# Editing an antibody against a PadR-like regulator

The surface this antibody covers centers on a loop rich in aspartate and histidine, with a phenylalanine available for packing. Neighboring helices add glutamines, another aspartate and a small hydrophobic patch beside an arginine. It belongs to a PadR-like family transcriptional regulator from Deinococcus.

Target sequence: MPPRMTPQTIAVLLALAQDFDHDHYGFDLLRQTGLQSGTVYPALIRLETHGLVRHFWEEIDPTQAGRPRRRLYRLTASGIELARQLQGRQTGQGVGALA

Starting antibody Fv: VH: EVQLVQSGPELKKPGASVKVSCKASGYTSTIYIMNWVRQAPGQGLEWMGWIRVHNGKPTYADDFKGRFVFSLDTSVSTAYLQISSLKAEDTAVYYCERYFRSSNWGQGTLVTVSS VL: DIQVTQSPSSLSASVGDRVTITCITSTDTVSFVNWYQQKPGKVPKLLISGLNKLQPGVPSRFSGSGSGTDFTLTISSLQPEDVATYYCLQRSPTLYTFGQGTKVEIK

In silico complex, binder last:
Amino acid sequence: MPPRMTPQTIAVLLALAQDFDHDHYGFDLLRQTGLQSGTVYPALIRLETHGLVRHFWEEIDPTQAGRPRRRLYRLTASGIELARQLQGRQTGQGVGALA
Amino acid sequence: EVQLVQSGPELKKPGASVKVSCKASGYTSTIYIMNWVRQAPGQGLEWMGWIRVHNGKPTYADDFKGRFVFSLDTSVSTAYLQISSLKAEDTAVYYCERYFRSSNWGQGTLVTVSS
Amino acid sequence: DIQVTQSPSSLSASVGDRVTITCITSTDTVSFVNWYQQKPGKVPKLLISGLNKLQPGVPSRFSGSGSGTDFTLTISSLQPEDVATYYCLQRSPTLYTFGQGTKVEIK
């Protein structure tokens, strides 16, 4: 049973799905979606709680890099499948479907 | 603008090794993957595998496990493909391809393996 | 092992014709399909990613569709500059696979 999805949560999911084979910083998802951090990070938590996203830490040495490690995010297999389903529906609605 | 510049053509004998370089420029993030793609003369494209730039972890297609090694030197923004124990059937153009939302291809490196 | 079969392997059509190229995967596991164009003597170029996302600068006559194991690239009105070999790429979390290619020519 798929989780309840707001338009903003769907936007985050689809942004991850466009590049499902990459690891994503949360701040890149802000730029990619145009959403604020107060929206993107709760959406990531919701997606992770439902097993659709996984996070992990960068493999850097913070002392050598001169900064703390950042979280990275990637879709799970279930997340990719849901994104495929939603991408088909969203594209099928056509431009301006919200009007 | 993202650019990928590969090393020049190589002529090798069977049993030798070759190292193809792919230097990336115009890119400020390390979250992309670098694909390696082979195209033998007159043949189609063949995906060899990728390397994740931010952690240097490679993934190889089954047919490319063994003699093919992907690596990075992040200090000079360069990815490498090393092929050991070269065989005649390794004769091909080898492409690097950066994929992150869009696709950028290196110009290709012809490796010729002949006696 | 995921196999990807394109059909036809080659085709010849007239300027203005609608052209379709089919890409069939061996499993219905989750994957996205990219479409690439390679003109003679040139490096490949990404046309469509993710299923149906047209890349910037690619003419709107190109479109992608499909679901499950069946995916299609359509050229709505073939133009002389579309002479090329077209490849689908199946993308999955663990591996990529190219189709064998479809050579498109003008009659």
């Amino acid at each position: 049973m798929p989780p309840r999805m707001t338009p903003q949560t769907i936007a985050v999911l689809l942004a991850l799905a466009q590049d499902f084979d990459h690891d994503h910083y949360g701040f890149d998802l802000l730029r990619q979606t145009g959403l604020q951090s107060g929206t993107v990070y709760p959406a990531l938590i919701r997606l992770e709680t439902h097993g659709l996203v996984r996070h992990f830490w960068e493999e850097i040495d913070p002392t050598q890099a001169g900064r703390p490690r950042r979280r990275l995010y990637r879709l799970t297999a279930s997340g990719i499948e849901l994104a495929r389903q939603l991408q088909g529906r969203q594209t099928g609605q056509g431009v301006g479907a919200l009007a | 603008e993202v650019q990928l510049v590969q090393s020049g053509p190589e002529l090798k004998k069977p049993g030798a090794s070759v190292k193809v370089s792919c230097k990336a420029s115009g890119y400020t993030s390390t979250i992309y993957i670098m694909n390696w793609v082979r195209q033998a003369p007159g043949q189609g494209l063949e995906w060899m595998g990728w390397i994740r730039v931010h952690n240097g972890k490679p993934t190889y297609a089954d047919d490319f496990k063994g003699r093919f090694v992907f690596s990075l030197d992040t200090s000079v923004s360069t990815a490498y493909l090393q092929i050991s124990s070269l065989k005649a059937e390794d004769t091909a153009v080898y492409y690097c391809e950066r994929y992150f939302r869009s696709s950028n291809w290196g110009q290709g490196t012809l490796v010729t393996v002949s006696s | 092992d995921i196999q990807v079969t394109q059909s036809p392997s080659s085709l010849s059509a007239s300027v203005g014709d609608r052209v379709t190229i089919t890409c069939i995967t061996s499993t219905d596991t989750v994957s996205f399909v990219n479409w690439y164009q390679q003109k003679p003597g040139k490096v490949p170029k990404l046309l469509i990613s993710g299923l149906n996302k047209l890349q910037p600068g690619v003419p709107s006559r190109f479109s992608g569709s499909g679901s499950g194991t069946d995916f299609t690239l359509t050229i709505s009105s073939l133009q002389p500059e579309d002479v090329a070999t077209y490849y689908c790429l199946q993308r999955s979390p663990t591996l990529y696979t190219f189709g064998q290619g479809t050579k498109v020519e003008i009659k």

The structures here are computed rather than measured, so every effect on binding is a prediction. Numbering is sequential along each chain. Binder residues carry VH or VL, and unlabeled residues are the target's.

At the start, VL R91 forms a salt bridge with D21, lies against F20 and hydrogen bonds to the Q18 backbone. VL Y96 also bonds to D21, while VH I33, VH Y99 and VH F100 gather around H22. Each variant is built from the running best, initially this design.

## VH H to G at position 54, VL R to H at position 91

What this variant does to predicted binding is reduce it sharply. Glycine cannot replace the histidine's hydrogen bond to D23, and VL H91 is shorter than arginine and mostly neutral, making it a poorer partner for D21. No reliable pose emerges, and either loss could be responsible.

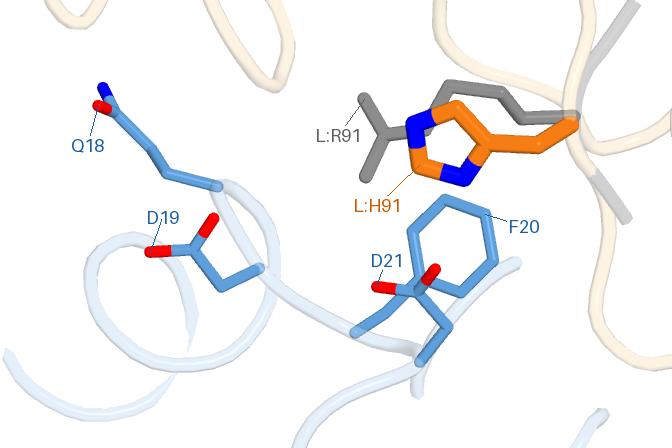
VL R to H at position 91 near Q18, F20 and D21, with the old side chain gray, the new one orange and target residues blue. Only one of the repeated predictions is pictured each time, with dashes for its possible hydrogen bonds; the description keeps to bonds found in a majority of the models.

## VH Y to F at position 99, VL G to I at position 50

This pair seems to help predicted binding. VH F99 keeps the tyrosine's contacts with H22. Where glycine had no lasting contact, VL I50 rests against Q18 and F20 and bonds to Q18 through its backbone, while neighboring VL L51 reaches Q87. The added packing is the likelier explanation, though neither edit is tested alone. Both carry forward into the running best.

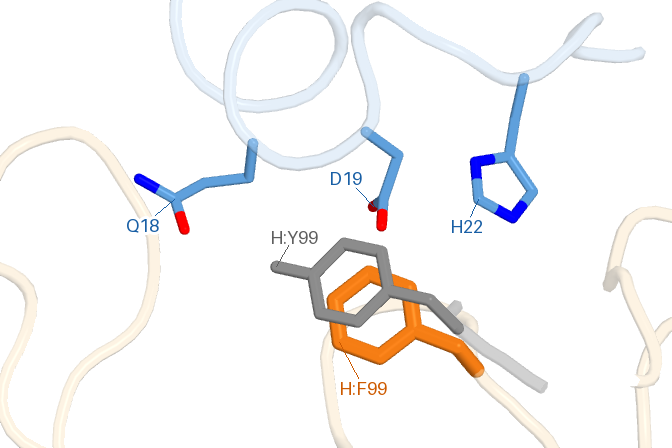
VH Y to F at position 99, with Q18, D19 and H22.

## VL F to W at position 32 and Y to R at position 96

Owing to these edits, the modeled complex weakens. The larger ring at VL 32 leaves F20 and I80 for R84, and VL R96 trades tyrosine's hydrogen bond and packing at D21 for a salt bridge. VH F99 also stops packing against H22. The new charge pair apparently cannot repay the lost aromatic contacts.

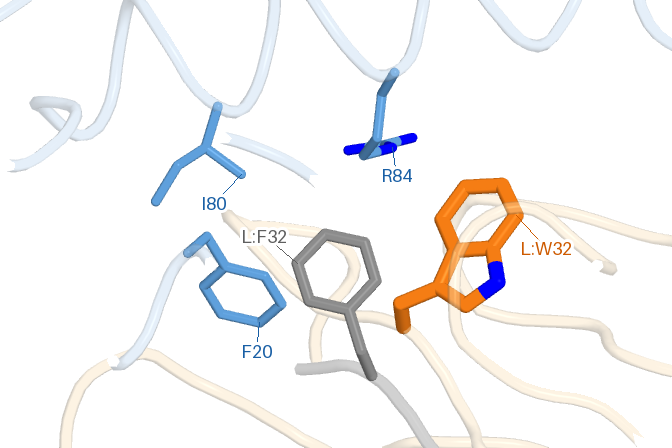
VL F to W at position 32, with F20, I80 and R84.

## VH I to W at position 31 and R to Y at position 52, VL L to V at position 51 and R to E at position 91

This set appears to impair predicted binding severely, leaving no convincing pose. VL E91 puts a negative charge where arginine paired with D21, which probably causes repulsion. The other edits disturb residues that touched Y25, D28, the D21 backbone and Q87.

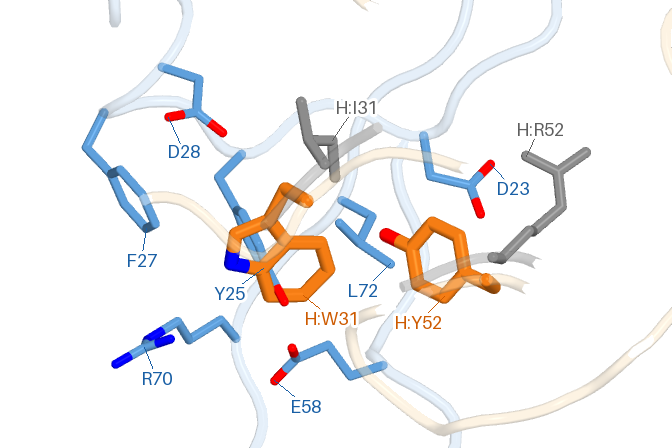
VH I to W at position 31 and R to Y at position 52, laid onto the earlier pose near D23, Y25 and D28.

## VH K to P at position 57, VL L to D at position 51

Relative to the running best, this variant greatly reduces predicted binding. Proline removes the lysine's salt bridge to E59. VL D51 gains one with R84 in place of leucine's packing against Q87, but the binder shifts and VL I50 loses F20. A new salt bridge may be worth little when the surrounding fit changes.

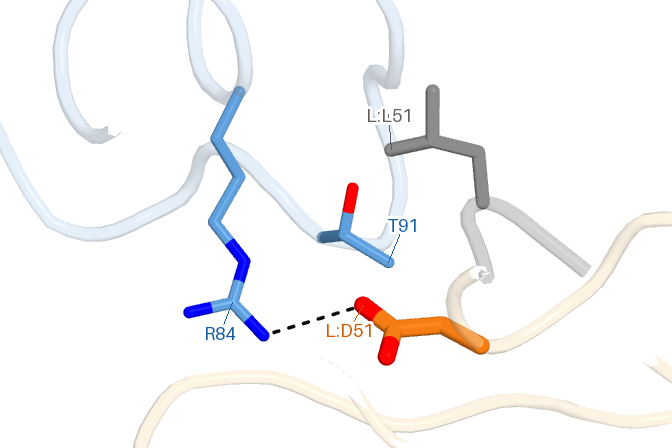
VL L to D at position 51 near R84 and T91, with the old binder laid onto the new pose.

## VH I to G at position 31 and F to Y at position 99

These edits seem not to matter for predicted binding. VH G31 swaps packing against Y25 and D28 for a bond between its backbone and that of D23, and VH Y99 moves from H22 to D19. With VH T30 now bonding to Y25, gains and losses may cancel. The running best stays.

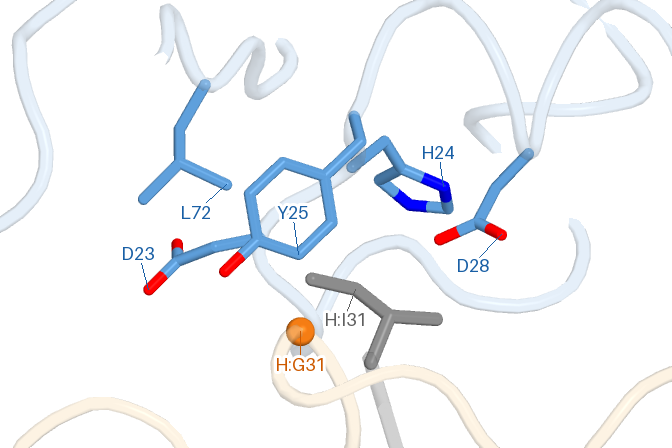
VH I to G at position 31, with D23, Y25 and D28.

## VH K to N at position 57, VL F to V at position 32, L to T at position 51 and P to S at position 93

With these edits, the complex is predicted to weaken greatly, and its pose is uncertain. Asparagine cannot keep the salt bridge to E59. The smaller or more polar VL residues probably also thin the packing against F20, I80 and Q87.

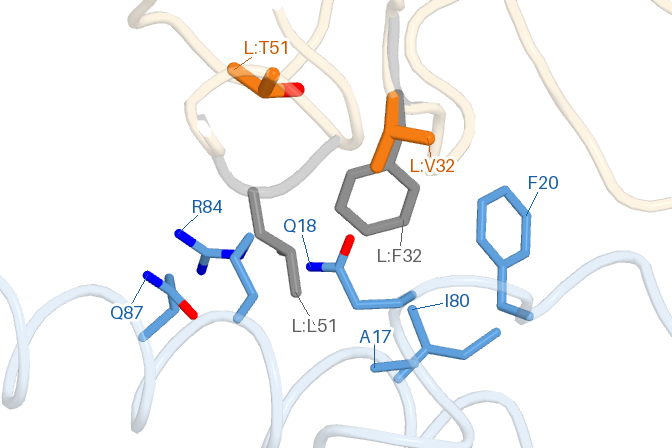
VL F to V at position 32 and L to T at position 51, laid onto the earlier pose near F20, I80 and Q87.

## VL R to N at position 91 and Y to N at position 96

The two asparagines appear to impair modeled binding badly. Both original side chains held D21, and asparagine has neither arginine's charge and reach nor tyrosine's ring. No dependable pose remains, which suggests that D21 is an anchor.

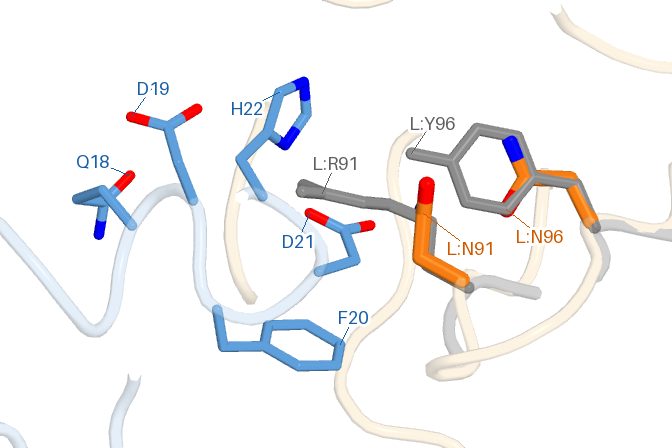
VL R to N at position 91 and Y to N at position 96, laid onto the earlier pose around F20 and D21.

## VH I to D at position 31 and I to E at position 33

The effect on predicted binding is a steep drop, with no clear pose. The isoleucines lay against Y25, D28 and H22. Their replacements bring two negative charges toward D21, D23 and D28, so repulsion likely compounds the lost packing.

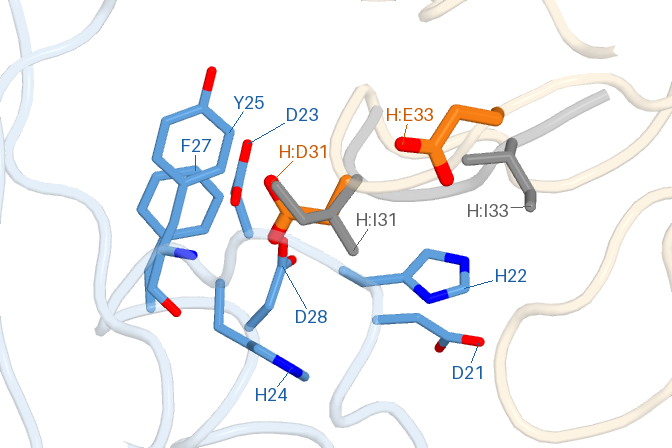
VH I to D at position 31 and I to E at position 33, laid onto the earlier pose near H22, D23 and D28.

## VH S to P at position 29, I to A at position 33 and R to D at position 101, VL I to L at position 50

This combination seems to hurt predicted binding greatly, and the binder cannot be placed reliably. VH D101 brings an acid toward D19, and VH A33 offers H22 less surface. Proline may reshape the loop near D28, while leucine's different branching may fit Q18 and F20 less well.

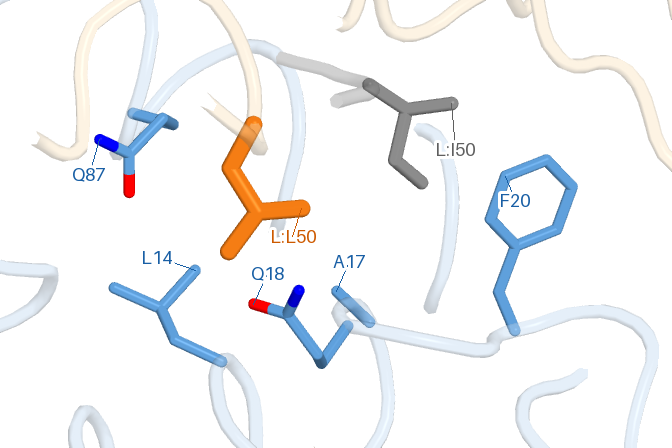
VL I to L at position 50, with A17, Q18 and F20.

## VH I to E at position 31, F to H at position 99 and F to E at position 100, VL R to S at position 91

Owing to this set, the modeled complex weakens drastically and has no trustworthy pose. Glutamates replace hydrophobic residues that touched D28 and D19, the ring at VH 99 beside H22 becomes more polar, and serine gives up the D21 salt bridge. Several of these changes could be costly.

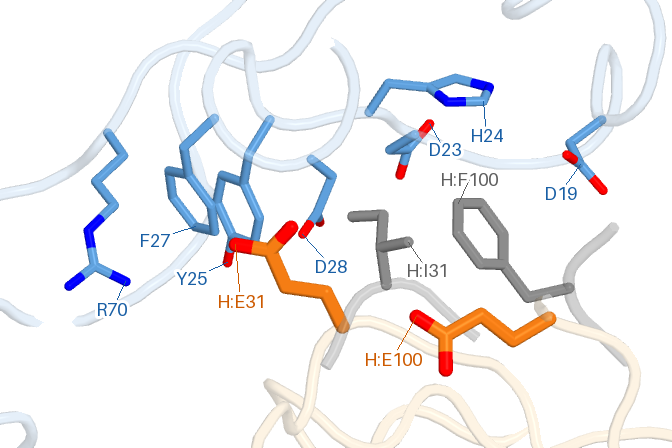
VH I to E at position 31 and F to E at position 100, laid onto the earlier pose near D19, Y25 and D28.

## VH R to V at position 52 and R to M at position 101

These edits appear to impair predicted binding heavily, leaving the pose unresolved. VH R52 bonded to the D21 backbone despite sitting near the like charge of R74, and VH R101 contacted D19 and Q32. Losing that D21 bond and two positive charges plausibly outweighs any relief near R74.

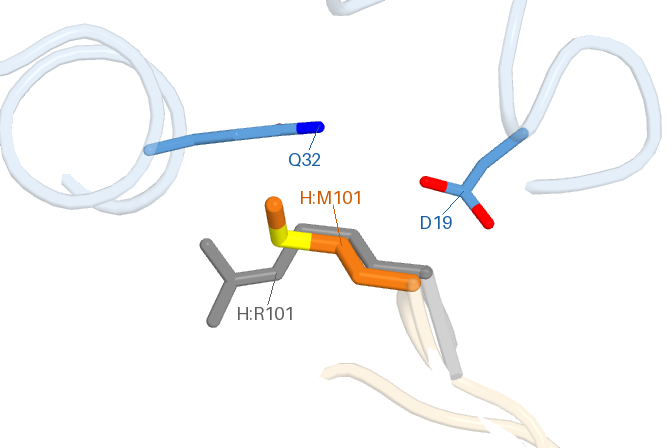
VH R to M at position 101, laid onto the earlier pose beside D19 and Q32.

## VH I to D at position 31 and H to R at position 54, VL S to D at position 92 and P to K at position 93

What this variant does to expected binding is reduce it sharply. The new aspartates would sit near D28 and D21, lysine replaces a proline resting on F20, and arginine replaces D23's histidine partner. Repulsion is plausible, but there is no firm pose to confirm it.

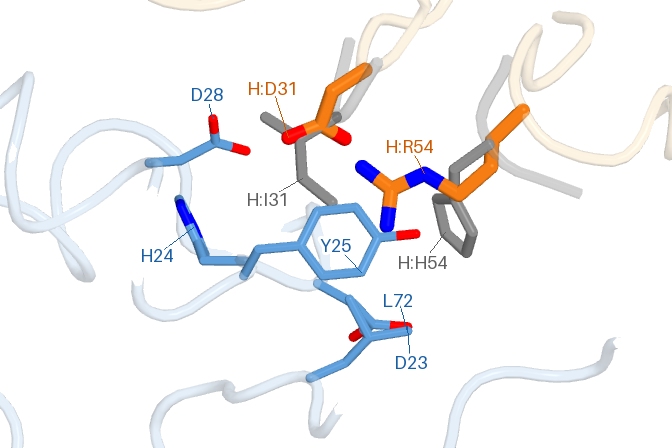
VH I to D at position 31 and H to R at position 54, with D23, Y25 and D28.

## VH I to N at position 31 and H to R at position 54, VL I to G at position 50 and P to F at position 93

This set seems to hurt predicted binding, despite many new contacts. VH N31 hydrogen bonds to D23, VH R54 forms salt bridges with D23 and E59, and VL F93 reaches T76, A77 and I80. However, VL 50 loses Q18, both edited VL positions lose F20, and VH R54 approaches the positive R74. Those costs may dominate.

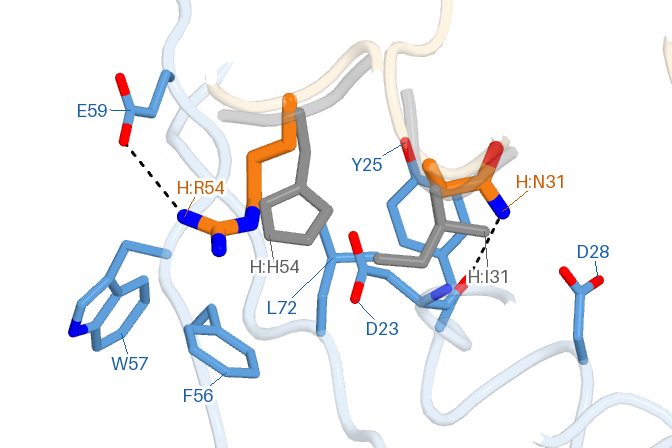
VH I to N at position 31 and H to R at position 54 near D23, Y25 and E59, with the old binder laid onto the new pose.

## VH I to D at position 31 and F to Y at position 99, VL L to A at position 51 and R to I at position 91

With these changes, the predicted complex becomes far weaker and lacks a credible pose. Isoleucine cannot pair with D21, aspartate again faces D28, and alanine has less reach toward Q87. VH Y99, tolerated earlier, is the least likely cause.

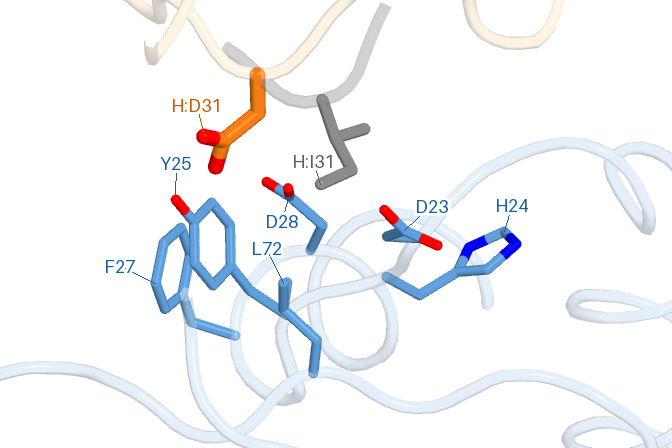
VH I to D at position 31, laid onto the earlier pose near D23, Y25 and D28.

## VH I to G at position 33 and R to Y at position 101

This pair appears to impair modeled binding. VH Y101 keeps the D19 and Q32 contacts and adds H24 and D28. But VH G33 no longer touches H22, the binder shifts, and VH I31 loses Y25. Either the missing isoleucine or the bulky ring could drive that movement.

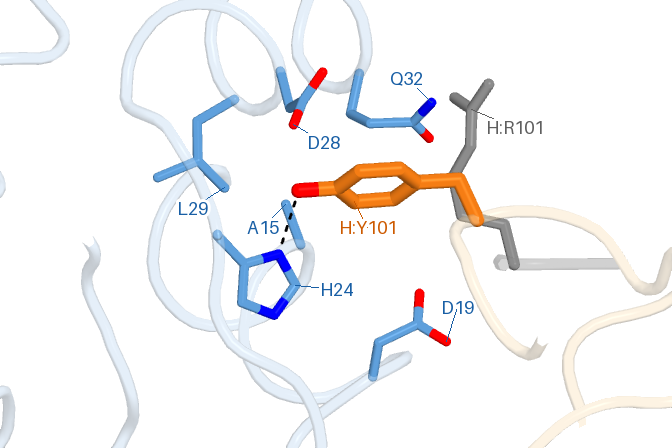
VH R to Y at position 101, with D19, H24, D28 and Q32.

## VH I to S at position 31, F to Y at position 99 and R to S at position 101, VL I to V at position 50

Relative to the running best, this variant greatly improves predicted binding. VH S31 replaces isoleucine's packing with a hydrogen bond to D28. VH S101 keeps the backbone bond to D19 and adds side-chain bonds to D19 and Q32, while VH F100 gains packing against D28 and Q32. Small hydroxyl side chains may satisfy these polar groups while making room for the ring.

VL V50 preserves the Q18 and F20 contacts, and VH Y99 retains the backbone bond to H22 without the packing. All four edits are kept, and none can be credited alone.

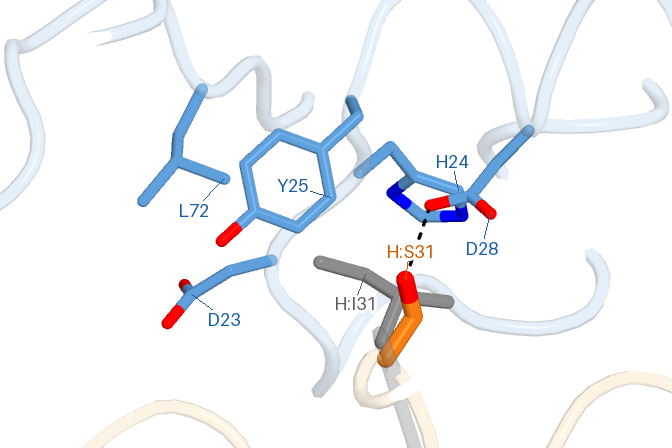
VH I to S at position 31, with D23, Y25 and D28.

## What this target wants

That last variant is the best overall, with far better predicted binding than the start and an interface modeled with moderate confidence. Its net edits are VH I to S at position 31, VH R to S at position 101 and VL G to V at position 50.

Final design: VH: EVQLVQSGPELKKPGASVKVSCKASGYTSTSYIMNWVRQAPGQGLEWMGWIRVHNGKPTYADDFKGRFVFSLDTSVSTAYLQISSLKAEDTAVYYCERYFSSSNWGQGTLVTVSS VL: DIQVTQSPSSLSASVGDRVTITCITSTDTVSFVNWYQQKPGKVPKLLISVLNKLQPGVPSRFSGSGSGTDFTLTISSLQPEDVATYYCLQRSPTLYTFGQGTKVEIK

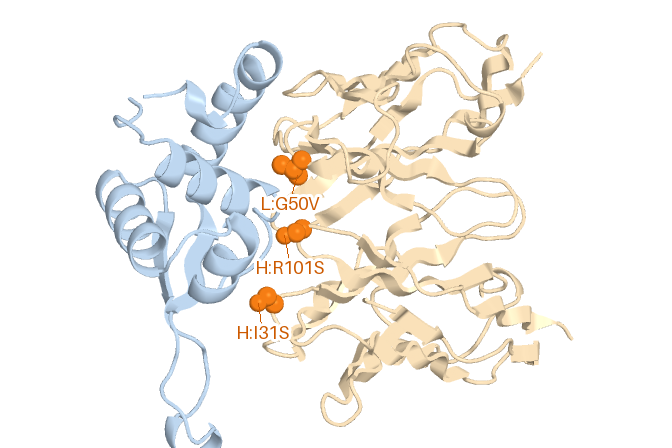
The final complex, with the target pale blue, the binder pale orange and side chains that differ from the start as orange spheres.

The predictions favor a firm hold on the target from Q18 to D23. D21 pairs with arginine at VL 91 and tyrosine at VL 96, and every variant replacing that arginine fares far worse, though always alongside other edits. F20 suits hydrophobic cover from VL F32, VL P93 and a valine or isoleucine at VL 50. H22 sits against VH I33 and VH F100, while VH R52, VH H54 and VH K57 supply polar links to D21, D23 and E59.

Around D19, D28 and Q32, the best model uses small, neutral hydrogen bonders at VH 31 and VH 101. The predictions argue against adding acids opposite this aspartate-rich surface, trimming the packing around F20 and H22, or giving up those contacts for new salt bridges.